# Fitting an Antibody to an Arginine-Rich Surface

Arginine poses a double problem for a binder: its charged tip needs water or polar partners, while its hydrocarbon stem offers a surface for packing. The target here, an HPt domain-containing protein from Pseudomonas, presented several arginines on a largely helical site. All structures and binding effects below are computed estimates that experiments would have to confirm.

Target sequence: MVTRVFSNQVPVLKLAPSPPPPLVEAPACCAGAIAWPTRARLIDIFGSDEMVNRALASLMDEAREDNALLDLAQARADASLVVERLHRLVGSLAFVGGVDLERRAEQLIARVQARGVVANMPQLQVFQRNLRVYIAYLSRL

Starting antibody Fv: VH: QVQLQQPGAELVMPGASVKLSCKASGYTFTDFDMHWVKQRPGEGLEWIGEIDTENGFTNDNQKFKGKATLTVDKSSSTAYMQLSSLTSEDSAVYYCARDISSPRDGAAIDYWGQGTSVTVSS VL: DIQMTQSPSSLSASLGGKVTITCKASQDINKNLAWYQHKPGKGPRLLIHYASKLAPGIPSRFSGSGSGRDYSFSISNLEPVDIATYYCLQLGYPLTFGAGTKLELK

Structure prediction before any mutation:
């Protein structure tokens, strides 16, 4: 069992850290007027604080898994797996009001089916980055 | 109403460059990618490339490598194609066209400009 | 690159008749194919997308079919306004057009 303790847990590693920023603080990357949900709106949708907490936890877990599988699918140029994972994300994003990400995922499904993974890889990576920013936003609600 | 406005004609000198414009209206420019297509007189249609209007990424036909450069200006909703080192073989009509790929429609190019006729003078 | 072989290169047909144009791809394109009408001085007009889906505003006398490598496009009840050149386009990378079919009326 090889645990990459040095790659994941090394305190010195945290020197990196602070990522370059990303985009986490990048309203500019999302300057397309994305109206991200408030907690109050999610309570209106799901009915209670407890239901919002459950929905967000489930969505974030599923989205992180799908995003990791998108990385794998891209490494393999596996168009079917990319399309499958994007379909799951469309369902998840529609459920919690991620309208702009949902729309982009739908476009990418059609584009990958027609033009393959390699021709769409930059757009897939931007989508994945924006998804991570959205998940980070949801985690702070 | 979706419109893609292109200048009707450009007359240019051999060896020069020209920058063709395609101004979009009637929709959100950055929601859809843009294609460019060439048609020489009496010939068929030939794909030059596509550009991601939000991010600027391109996929280019290798045949036009070094000849055509695609760019966008998001603030004016305008796509551009620069043709360099012009020769008589570049005399053609050049179209811009909107990519509307979606789950409902599949991969599709739905709206086209009227084309810009480029004439490289002798 | 995917080569699109469009046949025939020209057609002559009577008003009210039916014509069929074919495109064969050099490999499976999974219905990622569109049909366009092109008249001089105008931009191409989308007729059919995803092999068989009628574009908005296009009359039902236009139709498309096919799968894999083999695709067909038909116009029934021909009208004078149908005089044009017709192209197939496969939408894989890089995008490639058929050579075109010029339709004339007898």
């Amino acid at each position: 069992m090889v645990t990459r303790v040095f790659s994941n847990q090394v305190p010195v590693l945290k020197l990196a850290p602070s990522p370059p920023p990303p985009l986490v603080e990048a309203p500019a990357c999302c300057a397309g007027a994305i109206a991200w949900p408030t907690r109050a709106r999610l309570i209106d949708i799901f009915g209670s604080d407890e239901m919002v907490n459950r929905a967000l936890a489930s969505l974030m877990d599923e989205a992180r898994e799908d995003n990791a599988l998108l990385d794998l699918a891209q490494a393999r140029a596996d168009a079917s797996l990319v399309v499958e994972r994007l379909h799951r994300l469309v369902g998840s994003l529609a459920f919690v009001g991620g309208v702009d990400l949902e729309r982009r995922a739908e476009q990418l499904i059609a584009r990958v089916q027609a033009r393959g993974v390699v021709a769409n890889m930059p757009q897939l990576q931007v989508f994945q980055r924006n998804l991570r920013v959205y998940i980070a936003y949801l985690s702070r609600l | 109403q979706v419109q893609l406005q292109q200048p009707g004609a450009e007359l240019v000198m051999p060896g020069a460059s020209v920058k063709l414009s395609c101004k979009a209206s009637g929709y959100t420019f950055t929601d859809f990618d843009m294609h460019w297509v060439k048609q020489r007189p009496g010939e068929g249609l030939e794909w030059i490339g596509e550009i991601d209007t939000e991010n600027g990424f391109t996929n280019d036909n290798q045949k036009f490598k070094g000849k055509a450069t695609l760019t966008v200006d998001k603030s004016s909703s305008t796509a551009y194609m620069q043709l360099s080192s012009l020769t008589s073989e570049d005399s053609a009509v050049y179209y811009c066209a909107r990519d509307i790929s979606s789950p409902r429609d599949g991969a599709a190019i739905d709206y086209w400009g009227q084309g810009t006729s480029v004439t490289v003078s002798s | 690159d995917i080569q699109m072989t469009q046949s025939p290169s020209s057609l002559s047909a009577s008003l009210g008749g039916k014509v069929t144009i074919t495109c064969k791809a050099s490999q499976d394109i999974n219905k990622n194919l569109a049909w366009y009408q092109h008249k001089p001085g105008k931009g191409p007009r989308l007729l059919i997308h995803y092999a068989s889906k009628l574009a908005p505003g296009i009359p039902s006398r236009f139709s498309g079919s096919g799968s894999g490598r083999d695709y067909s496009f038909s116009i029934s009840n021909l009208e004078p306004v149908d005089i044009a050149t017709y192209y197939c386009l496969q939408l894989g990378y890089p995008l490639t057009f058929g050579a075109g079919t010029k339709l004339e009326l007898k």

Residues are numbered sequentially along each chain. Each mutant was made from the running best, initially the starting Fv, and compared with it.

## Mutant 1

With heavy-chain Glu50Arg, predicted affinity decreased sharply. Glu50, in CDR-H2, had formed salt bridges with target Arg111 and Arg115. The mutant could not be placed reliably on the target, but a positive charge beside those arginines would probably be repelled. The starting Fv remained the running best.

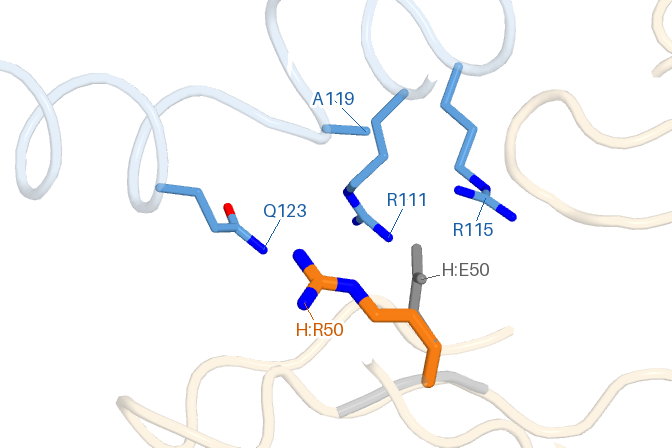
Heavy-chain Glu50Arg is overlaid on the earlier pose, with the old side chain gray, the new one orange and target Arg111, Arg115, Ala119 and Gln123 blue. Here and below, any dashes link polar atoms that lie close in one sampled model; only those that persist from model to model count as bonds in the text.

## Mutant 2

Heavy-chain Phe32Leu and Asp33Glu, together with light-chain Leu95Gly, greatly reduced predicted binding and were discarded. Phe32 had only grazed target Gln107, whereas Asp33 had paired with target Arg111 and Leu95 had rested against target Arg115. No dependable complex emerged. Lengthening the acid or removing the leucine side chain may have spoiled the fit around the arginines.

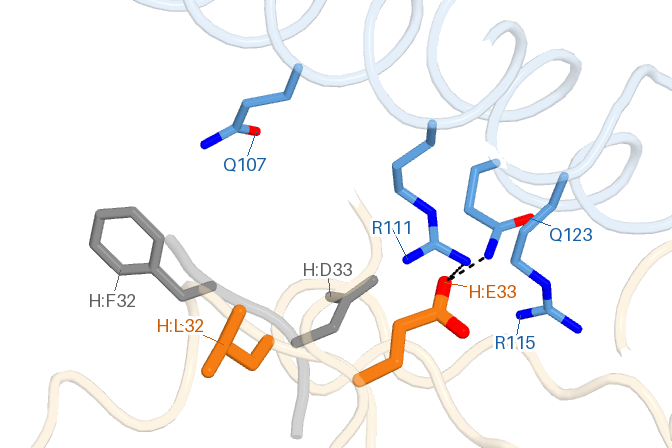
Heavy-chain Asp33Glu and Phe32Leu appear with target Gln107, Arg111, Arg115 and Gln123.

## Mutant 3

Heavy-chain Pro103Leu improved the modelled interface. In this CDR-H3 position, proline had contacted target Glu106; leucine kept that contact and also reached target His87 and Ile109. The broader nonpolar packing plausibly explained the gain, and this mutant became the running best.

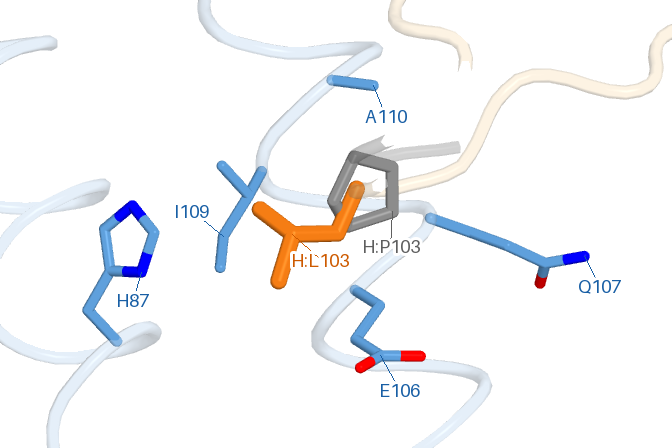
Heavy-chain Pro103Leu is shown near target His87, Glu106 and Ile109.

## Mutant 4

When heavy-chain Asn55Leu, Phe57Ile and Ser101Leu were combined with light-chain Leu91Asn, predicted affinity increased. In CDR-H2, Leu55 added target Gln123 to an existing Val126 contact, while Ile57 kept target Pro122 and Gln123 but released Val126. In CDR-H3, Leu101 lay against target Gln107, Ala110 and Arg111, which serine had scarcely reached. Light-chain Asn91 supplemented the backbone hydrogen bond to target Arg115 with one from its side chain.

Better packing and hydrogen bonding apparently outweighed the losses, which included salt bridges from heavy-chain Glu50 and Asp99 to target Arg111. All four substitutions were carried forward, their individual contributions unresolved.

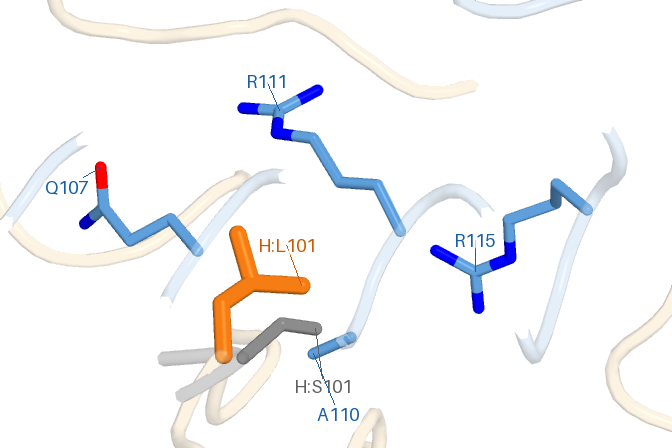
Heavy-chain Ser101Leu is drawn with target Gln107, Ala110, Arg111 and Arg115.

## Mutant 5

This mutant carried heavy-chain Thr30Ile, Asp52Tyr and Ile57Leu plus light-chain Asn32Lys. The modelled interface deteriorated severely, leaving no trustworthy pose, and the set was dropped. Asp52 had formed salt bridges with target Arg104 and Arg111, and Asn32 had hydrogen-bonded to the backbone of target Ala114. Removing an acid while adding a lysine probably suited this positive surface poorly.

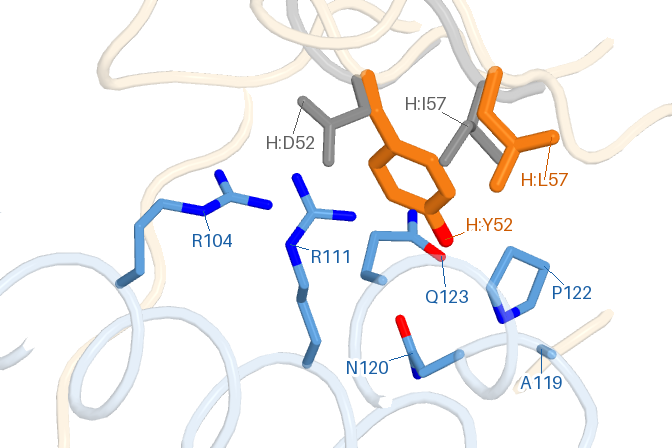
Heavy-chain Asp52Tyr and Ile57Leu are overlaid on the earlier pose beside target Arg104, Arg111, Pro122 and Gln123.

## Mutant 6

After heavy-chain Asp52Asn, Ile57Leu and Leu101Gly and light-chain Tyr93Asp, predicted binding was much reduced. The antibody shifted, and Asn52 met target Pro122 in place of the salt bridges to Arg104 and Arg111. Gly101 made no lasting contact, while Asp93 kept target Ala119 but lost Arg115. Losses of both charge pairing and packing likely contributed, and the running best stood.

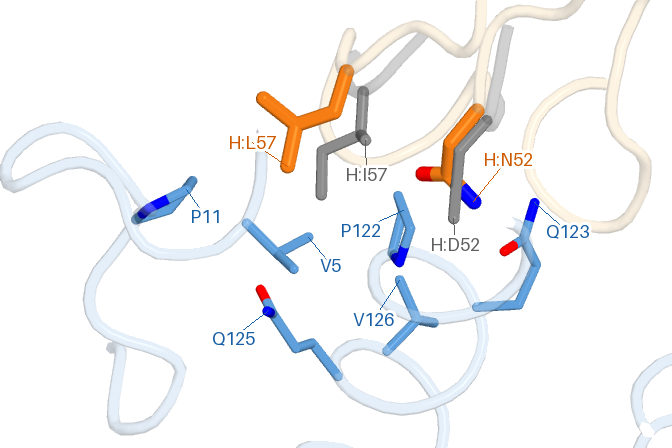
Heavy-chain Asp52Asn and Ile57Leu appear near target Pro122, Gln123 and Val126, with the old binder overlaid on the new pose.

## Mutant 7

Heavy-chain Asp33Asn, His35Gln and Leu101Ser, with light-chain Asn32Leu, decreased predicted affinity and were not kept. Asn33 lost the salt bridge to target Arg111, Ser101 no longer covered target Gln107 and Ala110, and Leu32 gave up the hydrogen bond to target Ala114. Heavy-chain Glu50 and Asp99 paired with Arg111 as Asp52 let go, an exchange that seemingly failed to compensate.

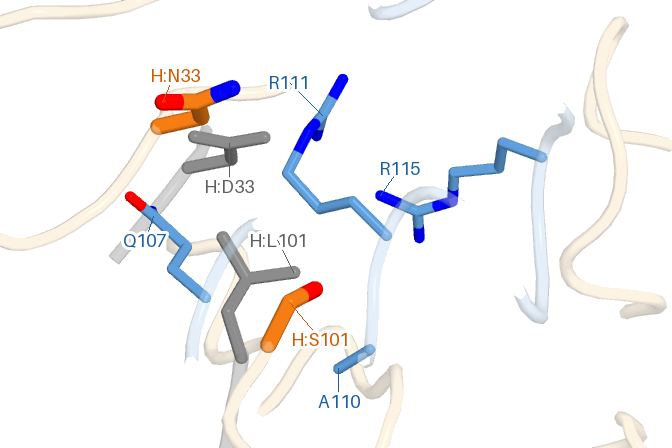
Heavy-chain Leu101Ser and Asp33Asn are shown with target Gln107, Ala110, Arg111 and Arg115.

## Mutant 8

Heavy-chain Ile57Tyr, Asn59Val and Asp99Trp accompanied light-chain Asn32Trp, and predicted affinity decreased steeply. Asn59 and Asn32 had hydrogen-bonded to the target backbone at Ala119 and Ala114, respectively, and Asp99 had paired with target Arg115. Replacing small polar groups and adding bulky rings may have disrupted the fit, although no reliable pose was available to show how. The mutant was discarded.

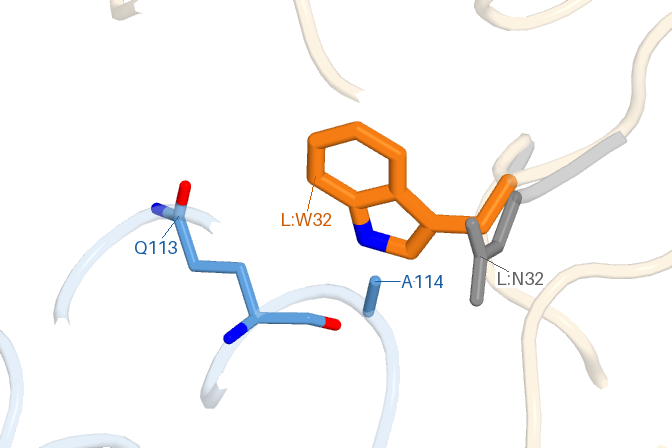
Light-chain Asn32Trp is superimposed on the earlier pose near target Gln113 and Ala114.

## Mutant 9

With heavy-chain Asp31Glu, His35Gln and Leu101Tyr and light-chain Gly92Phe, the modelled interface deteriorated greatly. Tyr101 and Phe92 both pressed against target Ala114 and Arg115, but the pose moved. Glu31 lost its predecessor's salt bridge to target Arg103 and backbone hydrogen bond to Gln107, and light-chain Tyr93 no longer packed against Arg115. The new rings perhaps displaced the antibody. Nothing was carried forward.

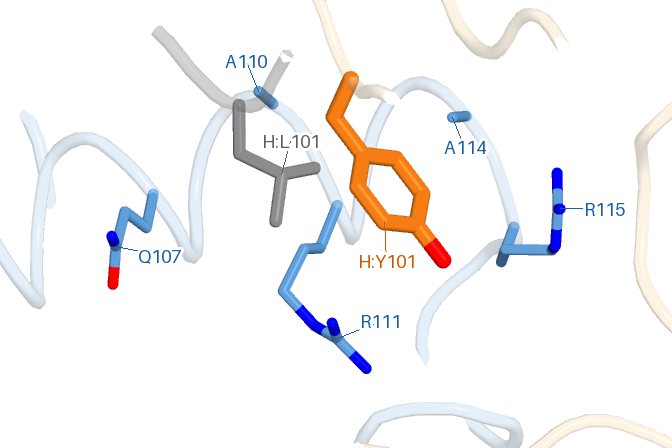
Heavy-chain Leu101Tyr appears among target Gln107, Ala110, Arg111, Ala114 and Arg115.

## Mutant 10

The heavy-chain substitutions Asp31Ile, Leu101Asp and Ser102Arg strongly reduced predicted binding and were dropped. Ile31 exchanged a salt bridge for packing against target Arg103. Asp101 kept target Gln107 but lost Ala110 and Arg111, and Arg102 brought a positive charge close to target Arg103. Repulsion and diminished packing were plausible causes; the added acid formed no salt bridge.

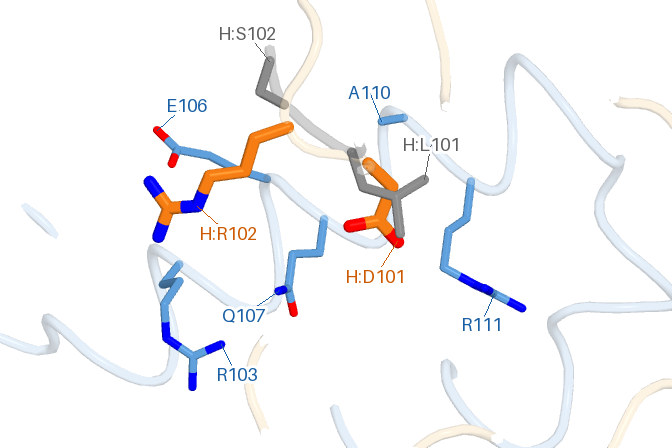
Heavy-chain Leu101Asp and Ser102Arg are drawn with target Arg103, Gln107, Ala110 and Arg111.

## Mutant 11

Combining heavy-chain Asp33Gly, Glu50Gln, Asn59His and Leu103Trp produced a large decrease in predicted affinity. The two acids had paired with target Arg111 and Arg115, Asn59 had bonded to the backbone of target Ala119, and Leu103 had contacted target Glu106 and Ile109. With so much altered and no credible pose, the cause could not be isolated. The running best was retained.

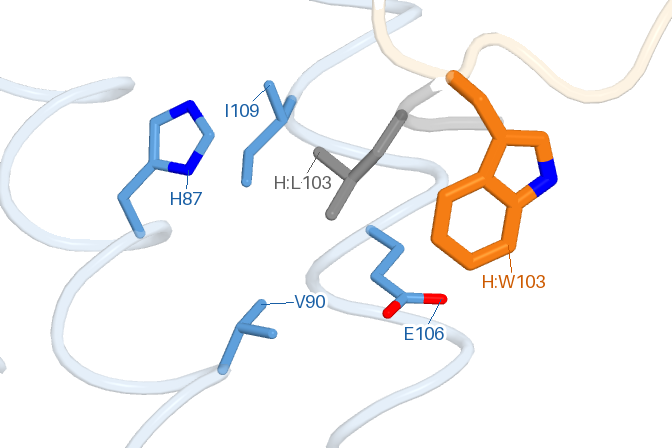
Heavy-chain Leu103Trp is overlaid on the earlier pose beside target His87, Val90, Glu106 and Ile109.

## Mutant 12

Heavy-chain Asp31Gln and Ala107Pro were joined by light-chain Gly92Ser and Tyr93Arg, and predicted binding was greatly reduced. Tyr93 had lain against target Arg115 and Ala119; its replacement set a like charge beside Arg115, probably unfavorably. Gln31 touched target Arg103 without a salt bridge, and heavy-chain Asn59, Leu101 and Leu103 each lost a contact. The set was discarded.

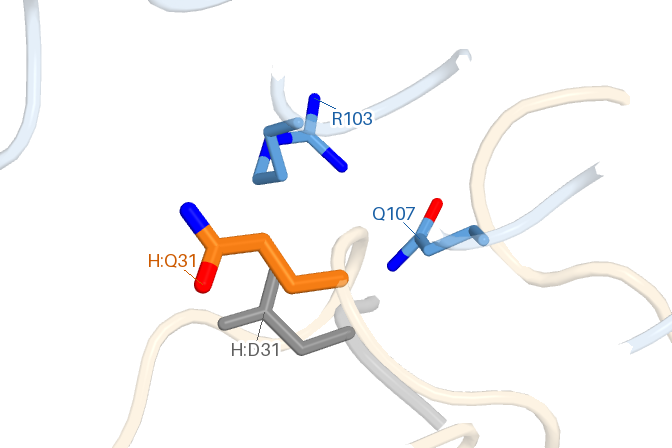
Heavy-chain Asp31Gln is shown with target Arg103 and Gln107.

## Mutant 13

Following heavy-chain Asn59Ser and Asp99Gln and light-chain Gly92Ile, the modelled interface deteriorated sharply. Ser59 lost the hydrogen bond to target Ala119, and Gln99 offered target Arg115 a hydrogen bond instead of a salt bridge. In the shifted pose, light-chain Asn32 also lost its bond to target Ala114. Poorer polar anchoring was a likely explanation, and the running best stayed.

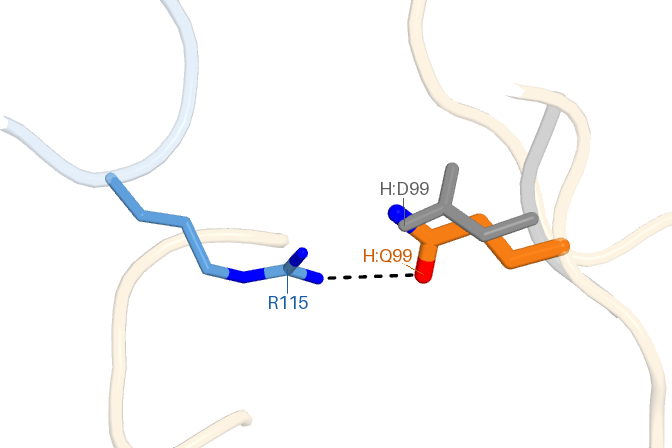
Heavy-chain Asp99Gln appears beside target Arg115.

## Mutant 14

With heavy-chain Asp31Phe, Glu50Leu and Leu103Pro, predicted binding was improved. Phe31 and Leu50 gave up salt bridges but packed against target Arg103 and Arg115, respectively, and the backbone hydrogen bond to target Gln107 survived. The restored Pro103 kept target Glu106 but lost Ile109.

Nonpolar side chains cost less to strip of water than acids, which may have helped while heavy-chain Asp99 still paired with Arg115. No single substitution could be credited, and all three entered the running best.

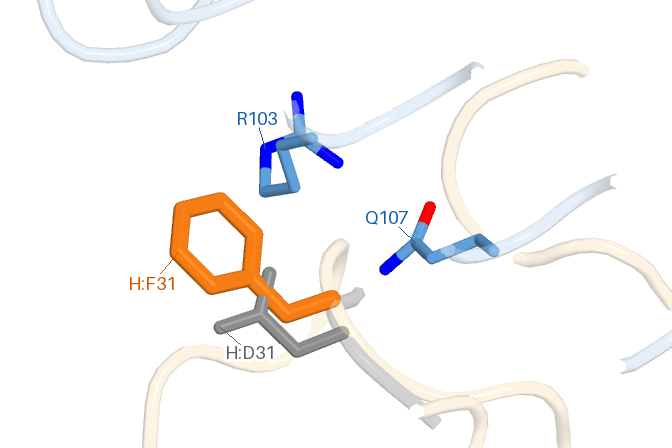
Heavy-chain Asp31Phe is drawn with target Arg103 and Gln107.

## Mutant 15

Heavy-chain Phe31Ile, Leu55Phe, Leu101Tyr and Ser102Ala greatly decreased predicted affinity and were not adopted. Ile31 preserved the existing contacts and Ala102 remained peripheral. Phe55, however, lost target Gln123, as did heavy-chain Asp52. Tyr101 traded target Arg111 for Glu106, which heavy-chain Pro103 no longer packed against. The larger rings may have unsettled their neighbors.

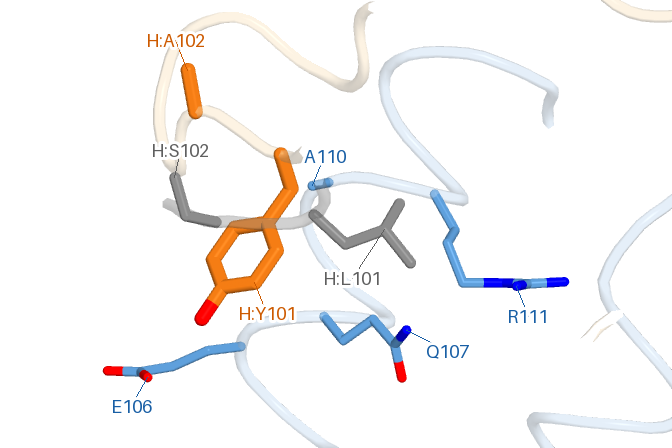
Heavy-chain Leu101Tyr and Ser102Ala appear with target Glu106, Gln107, Ala110 and Arg111.

## What the predictions favor

Mutant 14 was the best design overall, with predicted binding greatly improved over the start. It carried heavy-chain Asp31Phe, Glu50Leu, Asn55Leu, Phe57Ile and Ser101Leu, and light-chain Leu91Asn.

Final sequence: VH: QVQLQQPGAELVMPGASVKLSCKASGYTFTFFDMHWVKQRPGEGLEWIGLIDTELGITNDNQKFKGKATLTVDKSSSTAYMQLSSLTSEDSAVYYCARDILSPRDGAAIDYWGQGTSVTVSS VL: DIQMTQSPSSLSASLGGKVTITCKASQDINKNLAWYQHKPGKGPRLLIHYASKLAPGIPSRFSGSGSGRDYSFSISNLEPVDIATYYCLQNGYPLTFGAGTKLELK

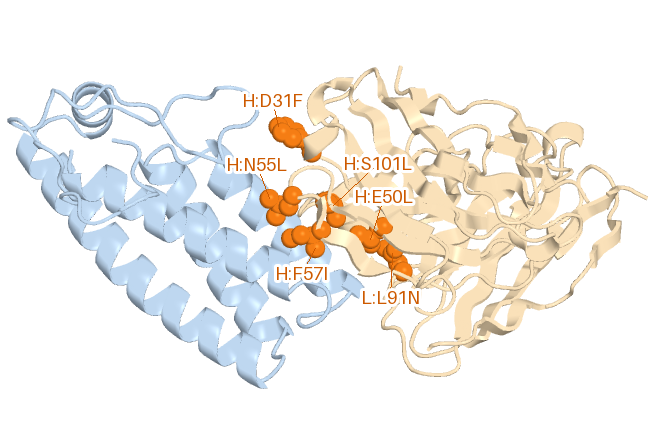
The final complex shows the target in pale blue and the binder in pale orange, with side chains that differ from the start as orange spheres.

The predictions favor meeting both parts of the target's arginines. Heavy-chain acids supplied the charge pairing: Asp33 with Arg111, Asp52 with Arg104 and Arg111, Glu54 with Arg103 and Arg104, and Asp99 with Arg115. Packing came from heavy-chain Phe31 against Arg103, and from heavy-chain Leu50 and light-chain Tyr93 and Leu95 around Arg115.

They also favor aliphatic side chains at heavy-chain positions 55 and 57, over target Pro122, Gln123 and Val126, and leucine at heavy-chain 101, beside target Ala110. Asparagines at heavy-chain 59 and light-chain 32 and 91 provided hydrogen bonds to target Ala119, Ala114 and Arg115, respectively.

Although most substitutions were tested only in groups, the predictions argue against adding positive charge near the arginines, removing the acids at heavy-chain 33, 52 or 99, and replacing heavy-chain Leu101 with a small, acidic or aromatic residue.